Scientist: The target is 5-hydroxyisourate hydrolase: MSSLSSHILDTSNGMPASSIEIELMSFDSKQTLAVATSDDDGRASFDTTDLCNGDYTLRFYIKPYCIKNFGSSFFPLIEIHFCVDQKRHYHVPLLLSPFSFSSYRGS

The starting antibody Fv is: VH: QITLKESGPTLVKPTQTLTLTCSFSGFSLSDPFIRLGWIRQPPGKALEWLALIFPGGGASHTTSLKTRLTISKDTSKNQVVLTMTNMDPVDTATYYCARRDIDEDSGLTSFDIWGQGTTVTVSS VL: ELVLTQPPSVSAAPGQKVTISCSGSSSSFASLSVSWYQQLPGTAPKLLIYDNNKRPSGIPDRFSGSKSGTSATLGITGLQTGDEADYYCGTWDIKKLIGVFGGGTELTVL

The two are predicted to dock like this:
Amino acid sequence: MSSLSSHILDTSNGMPASSIEIELMSFDSKQTLAVATSDDDGRASFDTTDLCNGDYTLRFYIKPYCIKNFGSSFFPLIEIHFCVDQKRHYHVPLLLSPFSFSSYRGS
Amino acid sequence: QITLKESGPTLVKPTQTLTLTCSFSGFSLSDPFIRLGWIRQPPGKALEWLALIFPGGGASHTTSLKTRLTISKDTSKNQVVLTMTNMDPVDTATYYCARRDIDEDSGLTSFDIWGQGTTVTVSS
Amino acid sequence: ELVLTQPPSVSAAPGQKVTISCSGSSSSFASLSVSWYQQLPGTAPKLLIYDNNKRPSGIPDRFSGSKSGTSATLGITGLQTGDEADYYCGTWDIKKLIGVFGGGTELTVL
């Protein structure tokens, strides 16, 4: 069984983005598997959720953060779809700015 | 216009399972920003938060009642259902359905729309 | 576990000002937003203040809120007999993903 974590960085100021609610869902059915909130270091862990091989979605509820810190929210929410195909730890971070975001597979 | 209405039995016997339904209109559970929750209030006592359902059907529950509570949704019927097992006279309360909408600045901490509540008595 | 503590009761005369406090038992409350709810006798709670100090549409500006550290305050000026109610503070514990309410404060207008 694989494990999962995320980390949210506000790239407009180089600081972690805290208090962002994150929903881990199955890709096909959008059924919630776990919910976490980013901590003061911008980190969220889903390590108590064992992941079988398959496709998944992380849904980041970034709108309250964006309104508070950017004055508006260009993105209503952000979803990252990813595949689990080997037994390992997956790290799927979010780099967030007012009008762009990126992600990658970390470690 | 947004409305929430609780329904279910008004009298249950100790050890029975309570099932309450929240029927709503004016919004959709397919909206990713909407959460629905349940709060109870024993007669003359404080509000006690019970449970919340998230957009994908996951749930959180108050720690003390976690093993007794189940919350689920039926998006096609605009309903959320709370189930509470092993009812006891101390569970006598008014049960409220309430909405969290996190599309606003502070939706993370507030319940903006409440139902009228339904009173449940647990007695033999 | 976070506990929100409110005074059990407060009272003041019509036209006067009253404040109601809400204290968090944990330093974690300092970073959380507080909401306030009014419960008139025999009715459901109604959202009065959200995000520490903001009012929903339809709530008059004589209701105000503030928060500093682990302490929050609801202020009511120009008291009216119709303000007699129970008042609750509430928050969302982001680590445990649970809602938390204070014990409530009964306001009497004399």
């Amino acid at each position: 069984m694989s494990s999962l974590s995320s980390h949210i960085l506000d790239t407009s100021n180089g600081m972690p983005a805290s208090s962002i609610e994150i929903e881990l869902m199955s890709f096909d059915s959008k059924q919630t598997l776990a919910v976490a909130t980013s901590d003061d270091d911008g980190r969220a862990s889903f390590d108590t959720t064992d992941l079988c091989n398959g496709d998944y979605t992380l849904r980041f509820y970034i709108k309250p953060y964006c309104i508070k810190n950017f004055g508006s929210s260009f993105f209503p929410l952000i979803e990252i779809h990813f595949c689990v195909d080997q037994k390992r730890h997956y790290h799927v971070p979010l780099l967030l700015s007012p009008f762009s975001f990126s992600s990658y597979r970390g470690s | 216009q947004i409305t929430l209405k609780e329904s279910g039995p008004t009298l249950v016997k100790p050890t029975q399972t309570l099932t309450l339904t929240c029927s709503f209109s004016g919004f959709s559970l397919s909206d990713p920003f909407i959460r629905l929750g349940w709060i109870r209030q024993p007669p003359g006592k404080a509000l006690e938060w019970l449970a919340l359902i998230f957009p994908g059907g996951g749930a959180s529950h108050t720690t003390s009642l976690k093993t007794r509570l189940t919350i689920s949704k039926d998006t096609s019927k605009n309903q959320v259902v709370l189930t509470m097992t092993n009812m006891d006279p101390v569970d006598t309360a008014t049960y409220y359905c309430a909405r969290r909408d996190i599309d606003e600045d502070s939706g993370l901490t507030s319940f903006d729309i409440w139902g009228q509540g339904t009173t449940v008595t647990v007695s033999s | 576990e976070l506990v929100l503590t409110q005074p059990p009761s407060v009272s003041a005369a019509p036209g006067q000002k009253v404040t109601i406090s809400c204290s968090g038992s944990s330093s974690s409350f300092a970073s959380l937003s507080v909401s306030w709810y009014q419960q008139l006798p025999g009715t459901a709670p109604k959202l009065l203040i959200y995000d520490n100090n903001k009012r929903p549409s339809g709530i008059p500006d004589r209701f105000s809120g503030s928060k500093s550290g682990t302490s929050a305050t609801l202020g009511i000026t120009g008291l009216q007999t119709g303000d007699e109610a129970d008042y609750y503070c509430g928050t969302w514990d982001i680590k445990k993903l649970i809602g938390v309410f204070g014990g409530g404060t009964e306001l009497t207008v004399l």

Colleague: Every structure and every effect on binding here is computed, not measured.

Scientist: The first mutant changes H:arginine 35 to histidine, numbering each chain sequentially, with H: for heavy, L: for light and no prefix for the target. The arginine forms a salt bridge with Glu21 and rests against Tyr61. Would the mutant outcompete its parent, the best design so far?

Colleague: No, it is predicted to lose by a wide margin. No reliable bound structure emerges, but histidine, shorter and mostly uncharged, probably cannot replace the salt bridge.

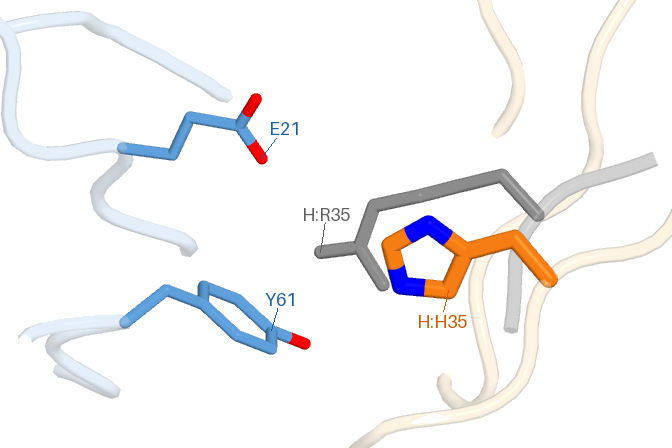
H:arginine 35 to histidine near Glu21 and Tyr61, with the old side chain gray, the new one orange and target residues blue. The close-ups each come from a single predicted structure, whose polar contacts are dashed; the text counts only contacts that most of the models share.

Scientist: H:Ile102, in CDR-H3, also touches Tyr61. Is H:isoleucine 102 to arginine worth pursuing?

Colleague: No, it is predicted to bind worse. The arginine finds no lasting partner, and neighbouring H:Asp103 loses its packing and salt bridge with Lys63, suggesting that the long, charged side chain unsettles the loop.

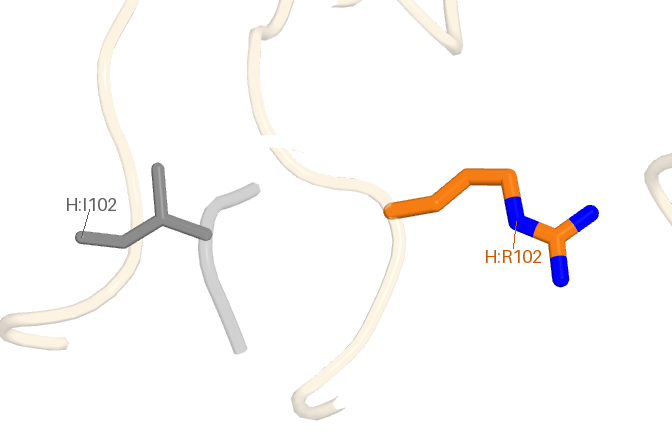
H:isoleucine 102 to arginine, with the parent overlaid on the mutant's pose.

Scientist: In CDR-H1, H:Phe33 lies against Tyr61, Lys63 and Leu77. Is binding up, down or flat after H:phenylalanine 33 to methionine?

Colleague: Up, in the prediction, so this becomes the parent. Methionine keeps Tyr61 and Lys63 but gives up Leu77. A flexible hydrophobic chain may fit here more comfortably than a rigid ring.

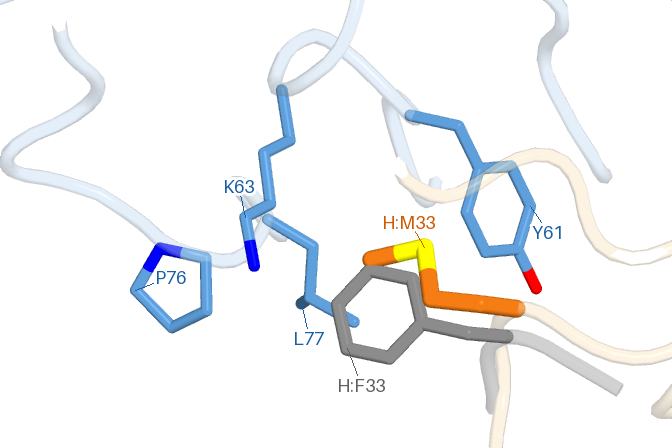
H:phenylalanine 33 to methionine among Tyr61, Lys63, Pro76 and Leu77.

Scientist: Take H:arginine 35 to tyrosine with H:phenylalanine 54 to isoleucine. The arginine pairs with Glu21, and the phenylalanine, in CDR-H2, covers Glu21 and Val35. Does this reduce affinity?

Colleague: Yes, predicted affinity falls sharply, and the complex cannot be modelled with confidence. Disturbing two partners of Glu21 is a plausible cause, though their shares cannot be separated.

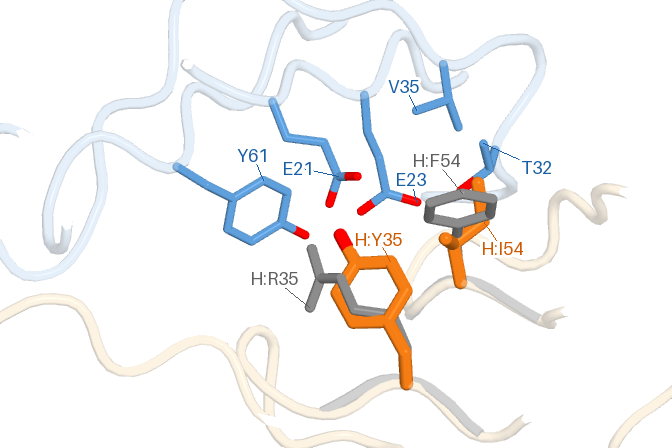
H:arginine 35 to tyrosine and H:phenylalanine 54 to isoleucine, overlaid on the parent's pose near Glu21, Val35 and Tyr61.

Scientist: What does H:phenylalanine 54 to tyrosine do to complex formation? It adds a hydroxyl to the ring touching Glu21 and Val35.

Colleague: Complex formation is predicted to be disfavoured. The ring keeps Val35 but meets Glu23 instead of Glu21, so accommodating the hydroxyl may pull it from a better position.

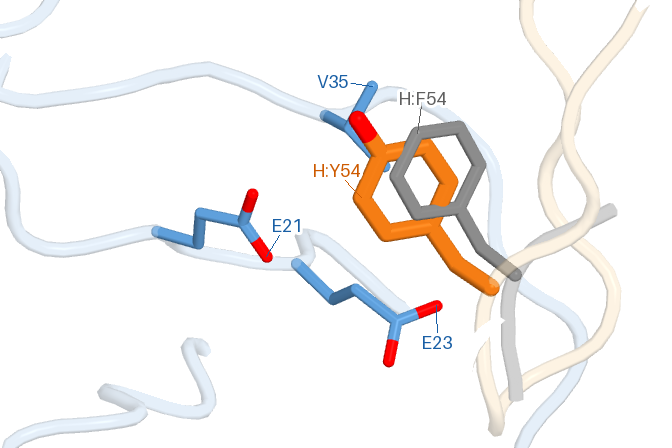
H:phenylalanine 54 to tyrosine beside Glu21, Glu23 and Val35.

Scientist: H:Pro55 only grazes Glu23 and Tyr61. Would H:proline 55 to phenylalanine help or hurt?

Colleague: It is expected to hurt badly. The ring reaches Arg59 and Tyr61, but H:Gly56 loses its hydrogen bond to the backbone of Thr32. Proline probably holds a loop shape that matters more than the added packing.

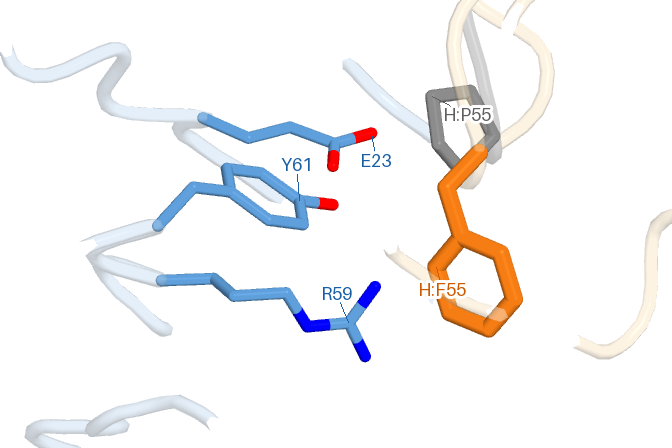
H:proline 55 to phenylalanine with Glu23, Arg59 and Tyr61.

Scientist: Further along CDR-H2, H:Gly58 just brushes Thr32. Would a mutant with H:glycine 58 to threonine outcompete the parent?

Colleague: No, it is predicted to fall far behind, with no dependable bound arrangement. The loop may need glycine's backbone freedom, or lack room for a branched side chain.

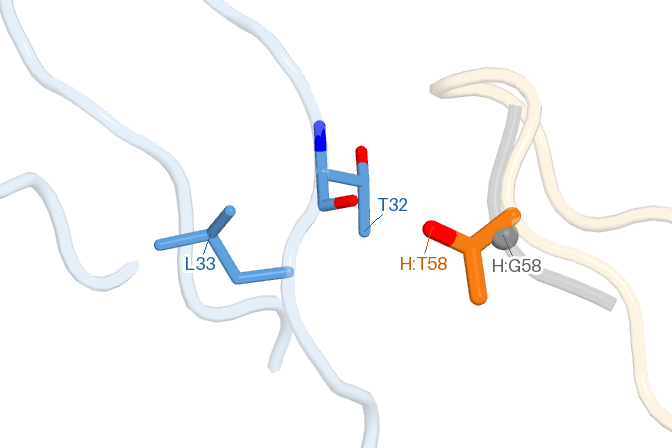
H:glycine 58 to threonine near Thr32 and Leu33.

Scientist: H:Asp103 lies against Lys63 and forms a salt bridge with it. Is H:aspartate 103 to lysine worth pursuing?

Colleague: Yes, it is predicted to bind better and becomes the parent. The lysine still touches Lys63, so the salt bridge appears dispensable. A longer chain may pack better, but the contacts do not really explain the gain.

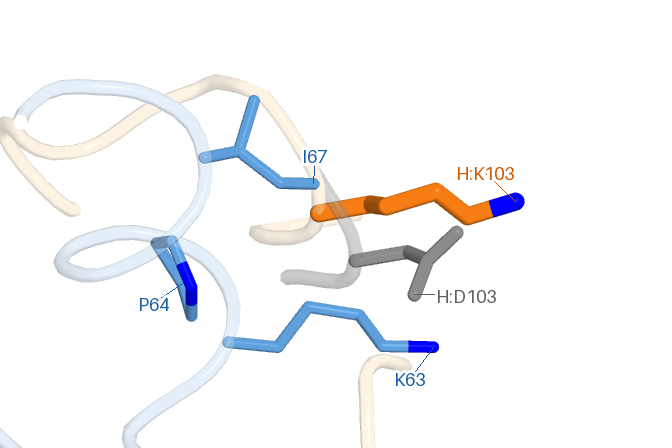
H:aspartate 103 to lysine beside Lys63, Pro64 and Ile67.

Scientist: In CDR-L3, L:Leu97 sits against Val35. Does binding go up, go down or stay flat with L:leucine 97 to asparagine?

Colleague: Down, as modelled. Asparagine hydrogen-bonds to the Val35 backbone, while H:Met33 loses touch with Tyr61. The polar bond seems a poor trade for hydrophobic packing.

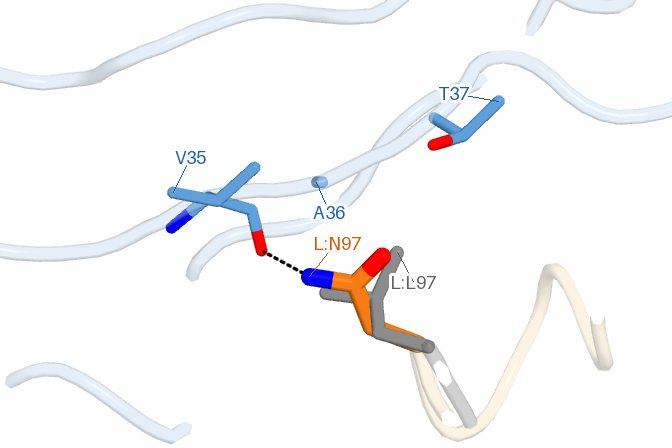
L:leucine 97 to asparagine alongside Val35, Ala36 and Thr37.

Scientist: Next, H:lysine 103 to glutamate comes with H:serine 106 to alanine. The lysine touches Lys63, and the serine Pro64 and Lys68. Does the pair reduce affinity?

Colleague: No, predicted affinity rises, and both substitutions join the parent. Both positions keep their partners, and the H:Gly58 backbone gains a hydrogen bond to Glu23. Glutamate may suit the nearby positive charge, and alanine the nonpolar proline, but neither can be credited alone.

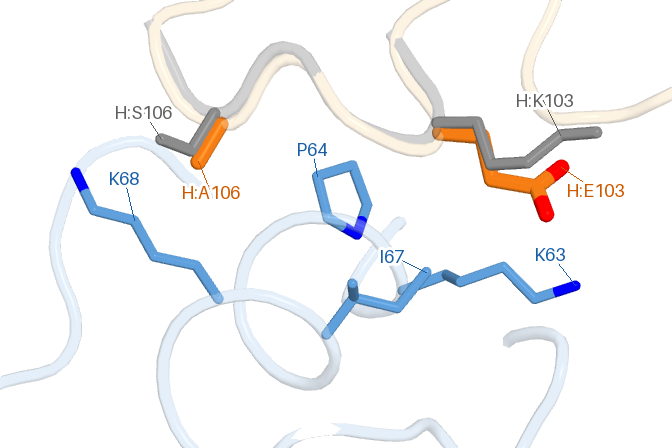
H:lysine 103 to glutamate and H:serine 106 to alanine with Lys63, Pro64, Ile67 and Lys68.

Scientist: How does complex formation respond to H:arginine 35 to glycine plus H:glycine 58 to serine? The old residues bond to Glu21 and Glu23, respectively.

Colleague: It is predicted to be strongly disfavoured, and the binder's placement is uncertain. Removing the salt bridge and restricting the loop could both contribute, consistent with the single substitutions at these positions.

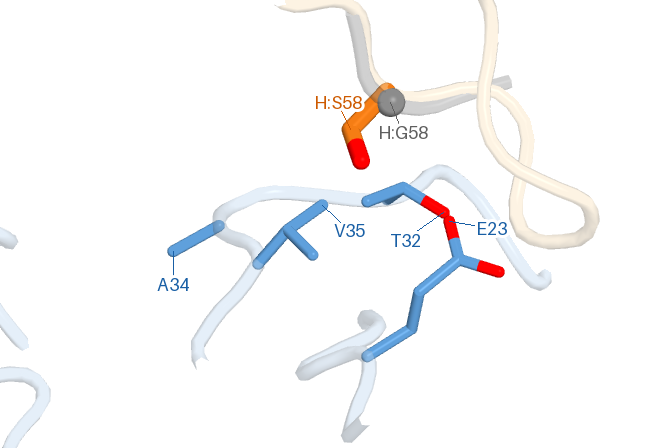
H:glycine 58 to serine, overlaid on the parent's pose near Glu23, Thr32, Ala34 and Val35.

Scientist: H:Ala106 nestles against Pro64 and Lys68. Would H:alanine 106 to glutamate help or hurt?

Colleague: Hurt, according to the prediction. Glutamate stays against Lys68, adding a salt bridge to it and a hydrogen bond to Asn69, but leaves Pro64. Those bonds may not repay the lost packing and the cost of stripping water from a charge.

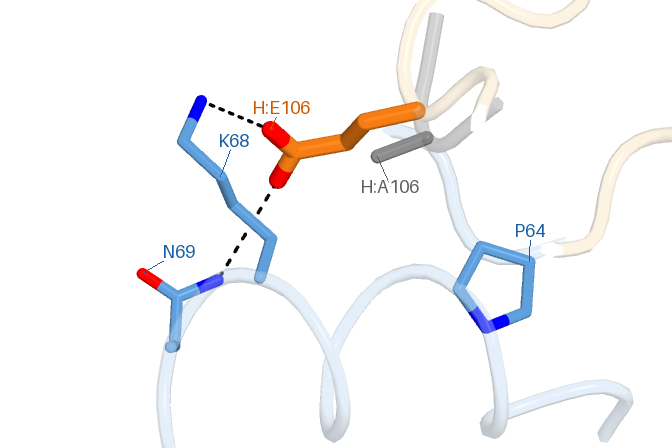
H:alanine 106 to glutamate beside Pro64, Lys68 and Asn69.

Scientist: Consider H:phenylalanine 54 to tyrosine with H:leucine 108 to glycine. In this parent, the phenylalanine contacts Glu21 and Val35, and the CDR-H3 leucine Ser19 and Glu21. Would the mutant outcompete it?

Colleague: No, it is expected to lose heavily. Tyrosine holds only Val35, and glycine makes no stable contact. H:Arg100 gains a salt bridge to Glu21, but the backbone hydrogen bonds from H:Gly58 to Glu23 and L:Ile94 to Thr37 disappear. Tyrosine alone costs less in an earlier parent, so removing the leucine probably adds to the damage.

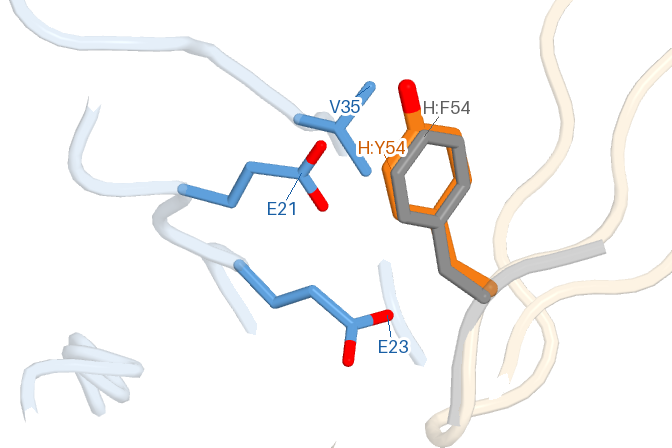
H:phenylalanine 54 to tyrosine in the double mutant, with Glu21, Glu23 and Val35.

Scientist: Is H:phenylalanine 54 to histidine with H:glycine 56 to glutamate worth pursuing? The ring rests on Glu21 and Val35, while the glycine backbone hydrogen-bonds to Glu23 and Thr32.

Colleague: No, predicted binding is far worse, with no trustworthy structure to inspect. The new glutamate may be repelled by Glu23, and histidine offers less hydrophobic surface; either or both could be responsible.

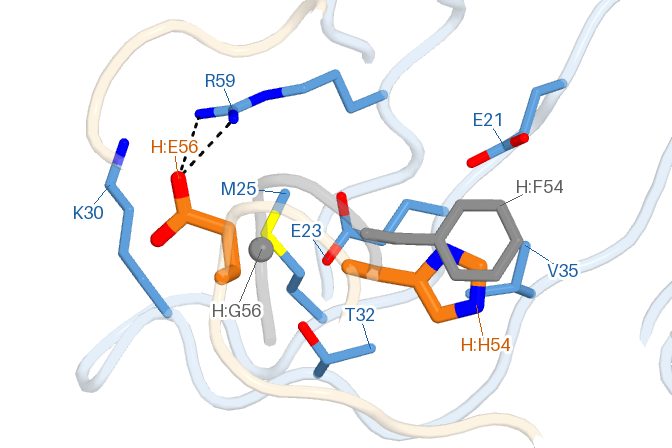
H:phenylalanine 54 to histidine and H:glycine 56 to glutamate near Glu21, Glu23, Thr32 and Val35.

Scientist: Back at the light chain's contact with Val35, is binding up, down or flat after L:leucine 97 to glutamate?

Colleague: Computed binding is down. Glutamate moves to Ala36 and hydrogen-bonds to both the backbone and side chain of Thr37, while L:Ile94 loses its own bond there. As with asparagine, polar contacts seem unable to replace leucine against Val35.

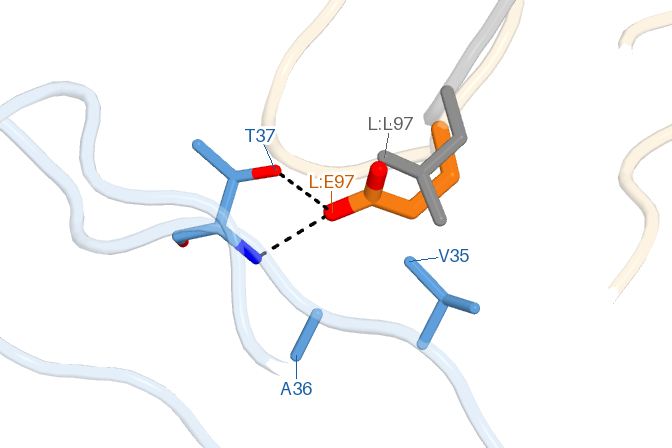
L:leucine 97 to glutamate alongside Val35, Ala36 and Thr37.

Scientist: Does H:leucine 108 to arginine, at the contact with Ser19 and Glu21, reduce affinity?

Colleague: Yes, modelled affinity drops steeply. Arginine touches Pro64 and bonds to its backbone, but lies near positively charged Lys68, as L:Lys54 now does too. H:Ala106 loses both its partners and H:Gly58 its bond to Glu23. Repulsion and rearrangement probably outweigh a new salt bridge between H:Arg100 and Glu21.

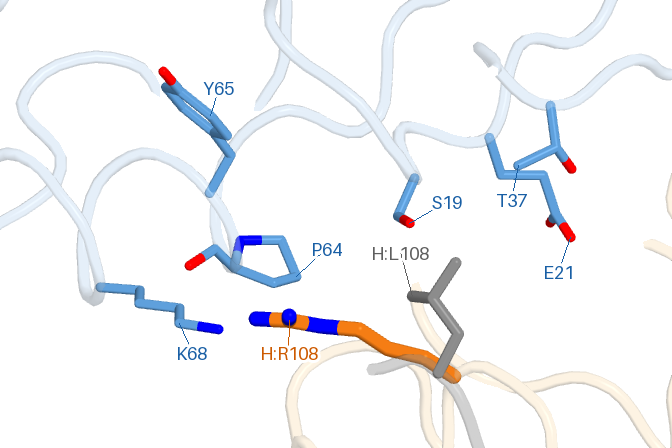
H:leucine 108 to arginine with Ser19, Glu21, Pro64 and Lys68.

Scientist: What is the outlook for complex formation with H:glycine 56 to tyrosine, where the backbone bonds to Glu23 and Thr32?

Colleague: It is predicted to be much less favourable. Tyrosine leans on Glu23 and Tyr61 but keeps only the bond to Thr32. H:Met33 loses Tyr61, and H:Gly58 and L:Ile94 lose their hydrogen bonds to Glu23 and Thr37. The bulky ring likely nudges the binder out of register.

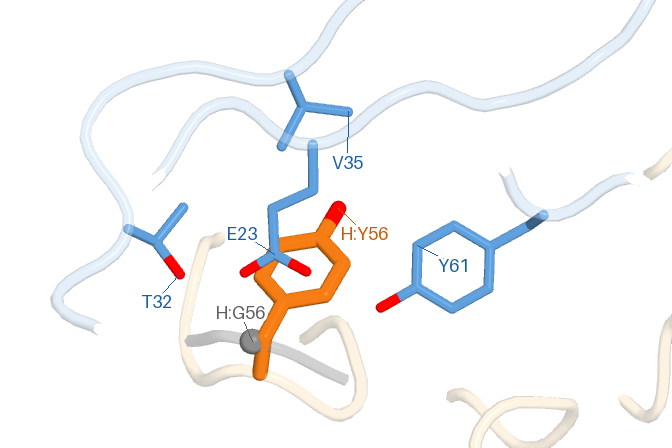
H:glycine 56 to tyrosine among Glu23, Thr32, Val35 and Tyr61.

Scientist: Which design is best overall?

Colleague: The one carrying H:Met33, H:Glu103 and H:Ala106. Its interface is confidently modelled, and it is predicted to bind far better than the start: VH: QITLKESGPTLVKPTQTLTLTCSFSGFSLSDPMIRLGWIRQPPGKALEWLALIFPGGGASHTTSLKTRLTISKDTSKNQVVLTMTNMDPVDTATYYCARRDIEEDAGLTSFDIWGQGTTVTVSS VL: ELVLTQPPSVSAAPGQKVTISCSGSSSSFASLSVSWYQQLPGTAPKLLIYDNNKRPSGIPDRFSGSKSGTSATLGITGLQTGDEADYYCGTWDIKKLIGVFGGGTELTVL

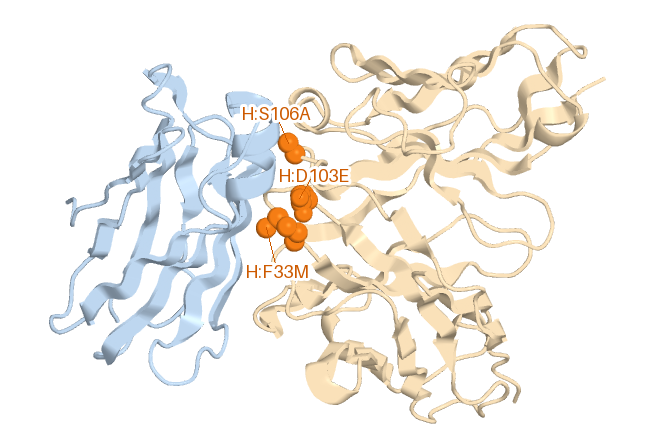
The final complex, with the target pale blue, the binder pale orange and side chains that differ from the start as orange spheres.

Scientist: So what does this target want from a binder?

Colleague: The predictions favour H:Arg35 paired with Glu21, with hydrophobic side chains nearby: H:Phe54 on Glu21 and Val35, H:Leu108 on Ser19 and Glu21, and L:Leu97 on Val35. They also favour a compact CDR-H2 with H:Pro55, H:Gly56 and H:Gly58, whose backbone bonds to Glu23 and Thr32.

Along the stretch from Tyr61 to Lys68, they prefer flexible H:Met33, nonpolar H:Ile102 and small H:Ala106, while H:103 accepts a long side chain of either charge. H:Pro32 against Tyr61 and Leu77, L:Asp51 paired with Lys68, and L:Ile94 on Thr37 complete the modelled interface, though no mutant tests them.

They argue against replacing H:Arg35, adding bulk to CDR-H2, or making the hydrophobic contacts polar, even when that offers a new hydrogen bond or salt bridge.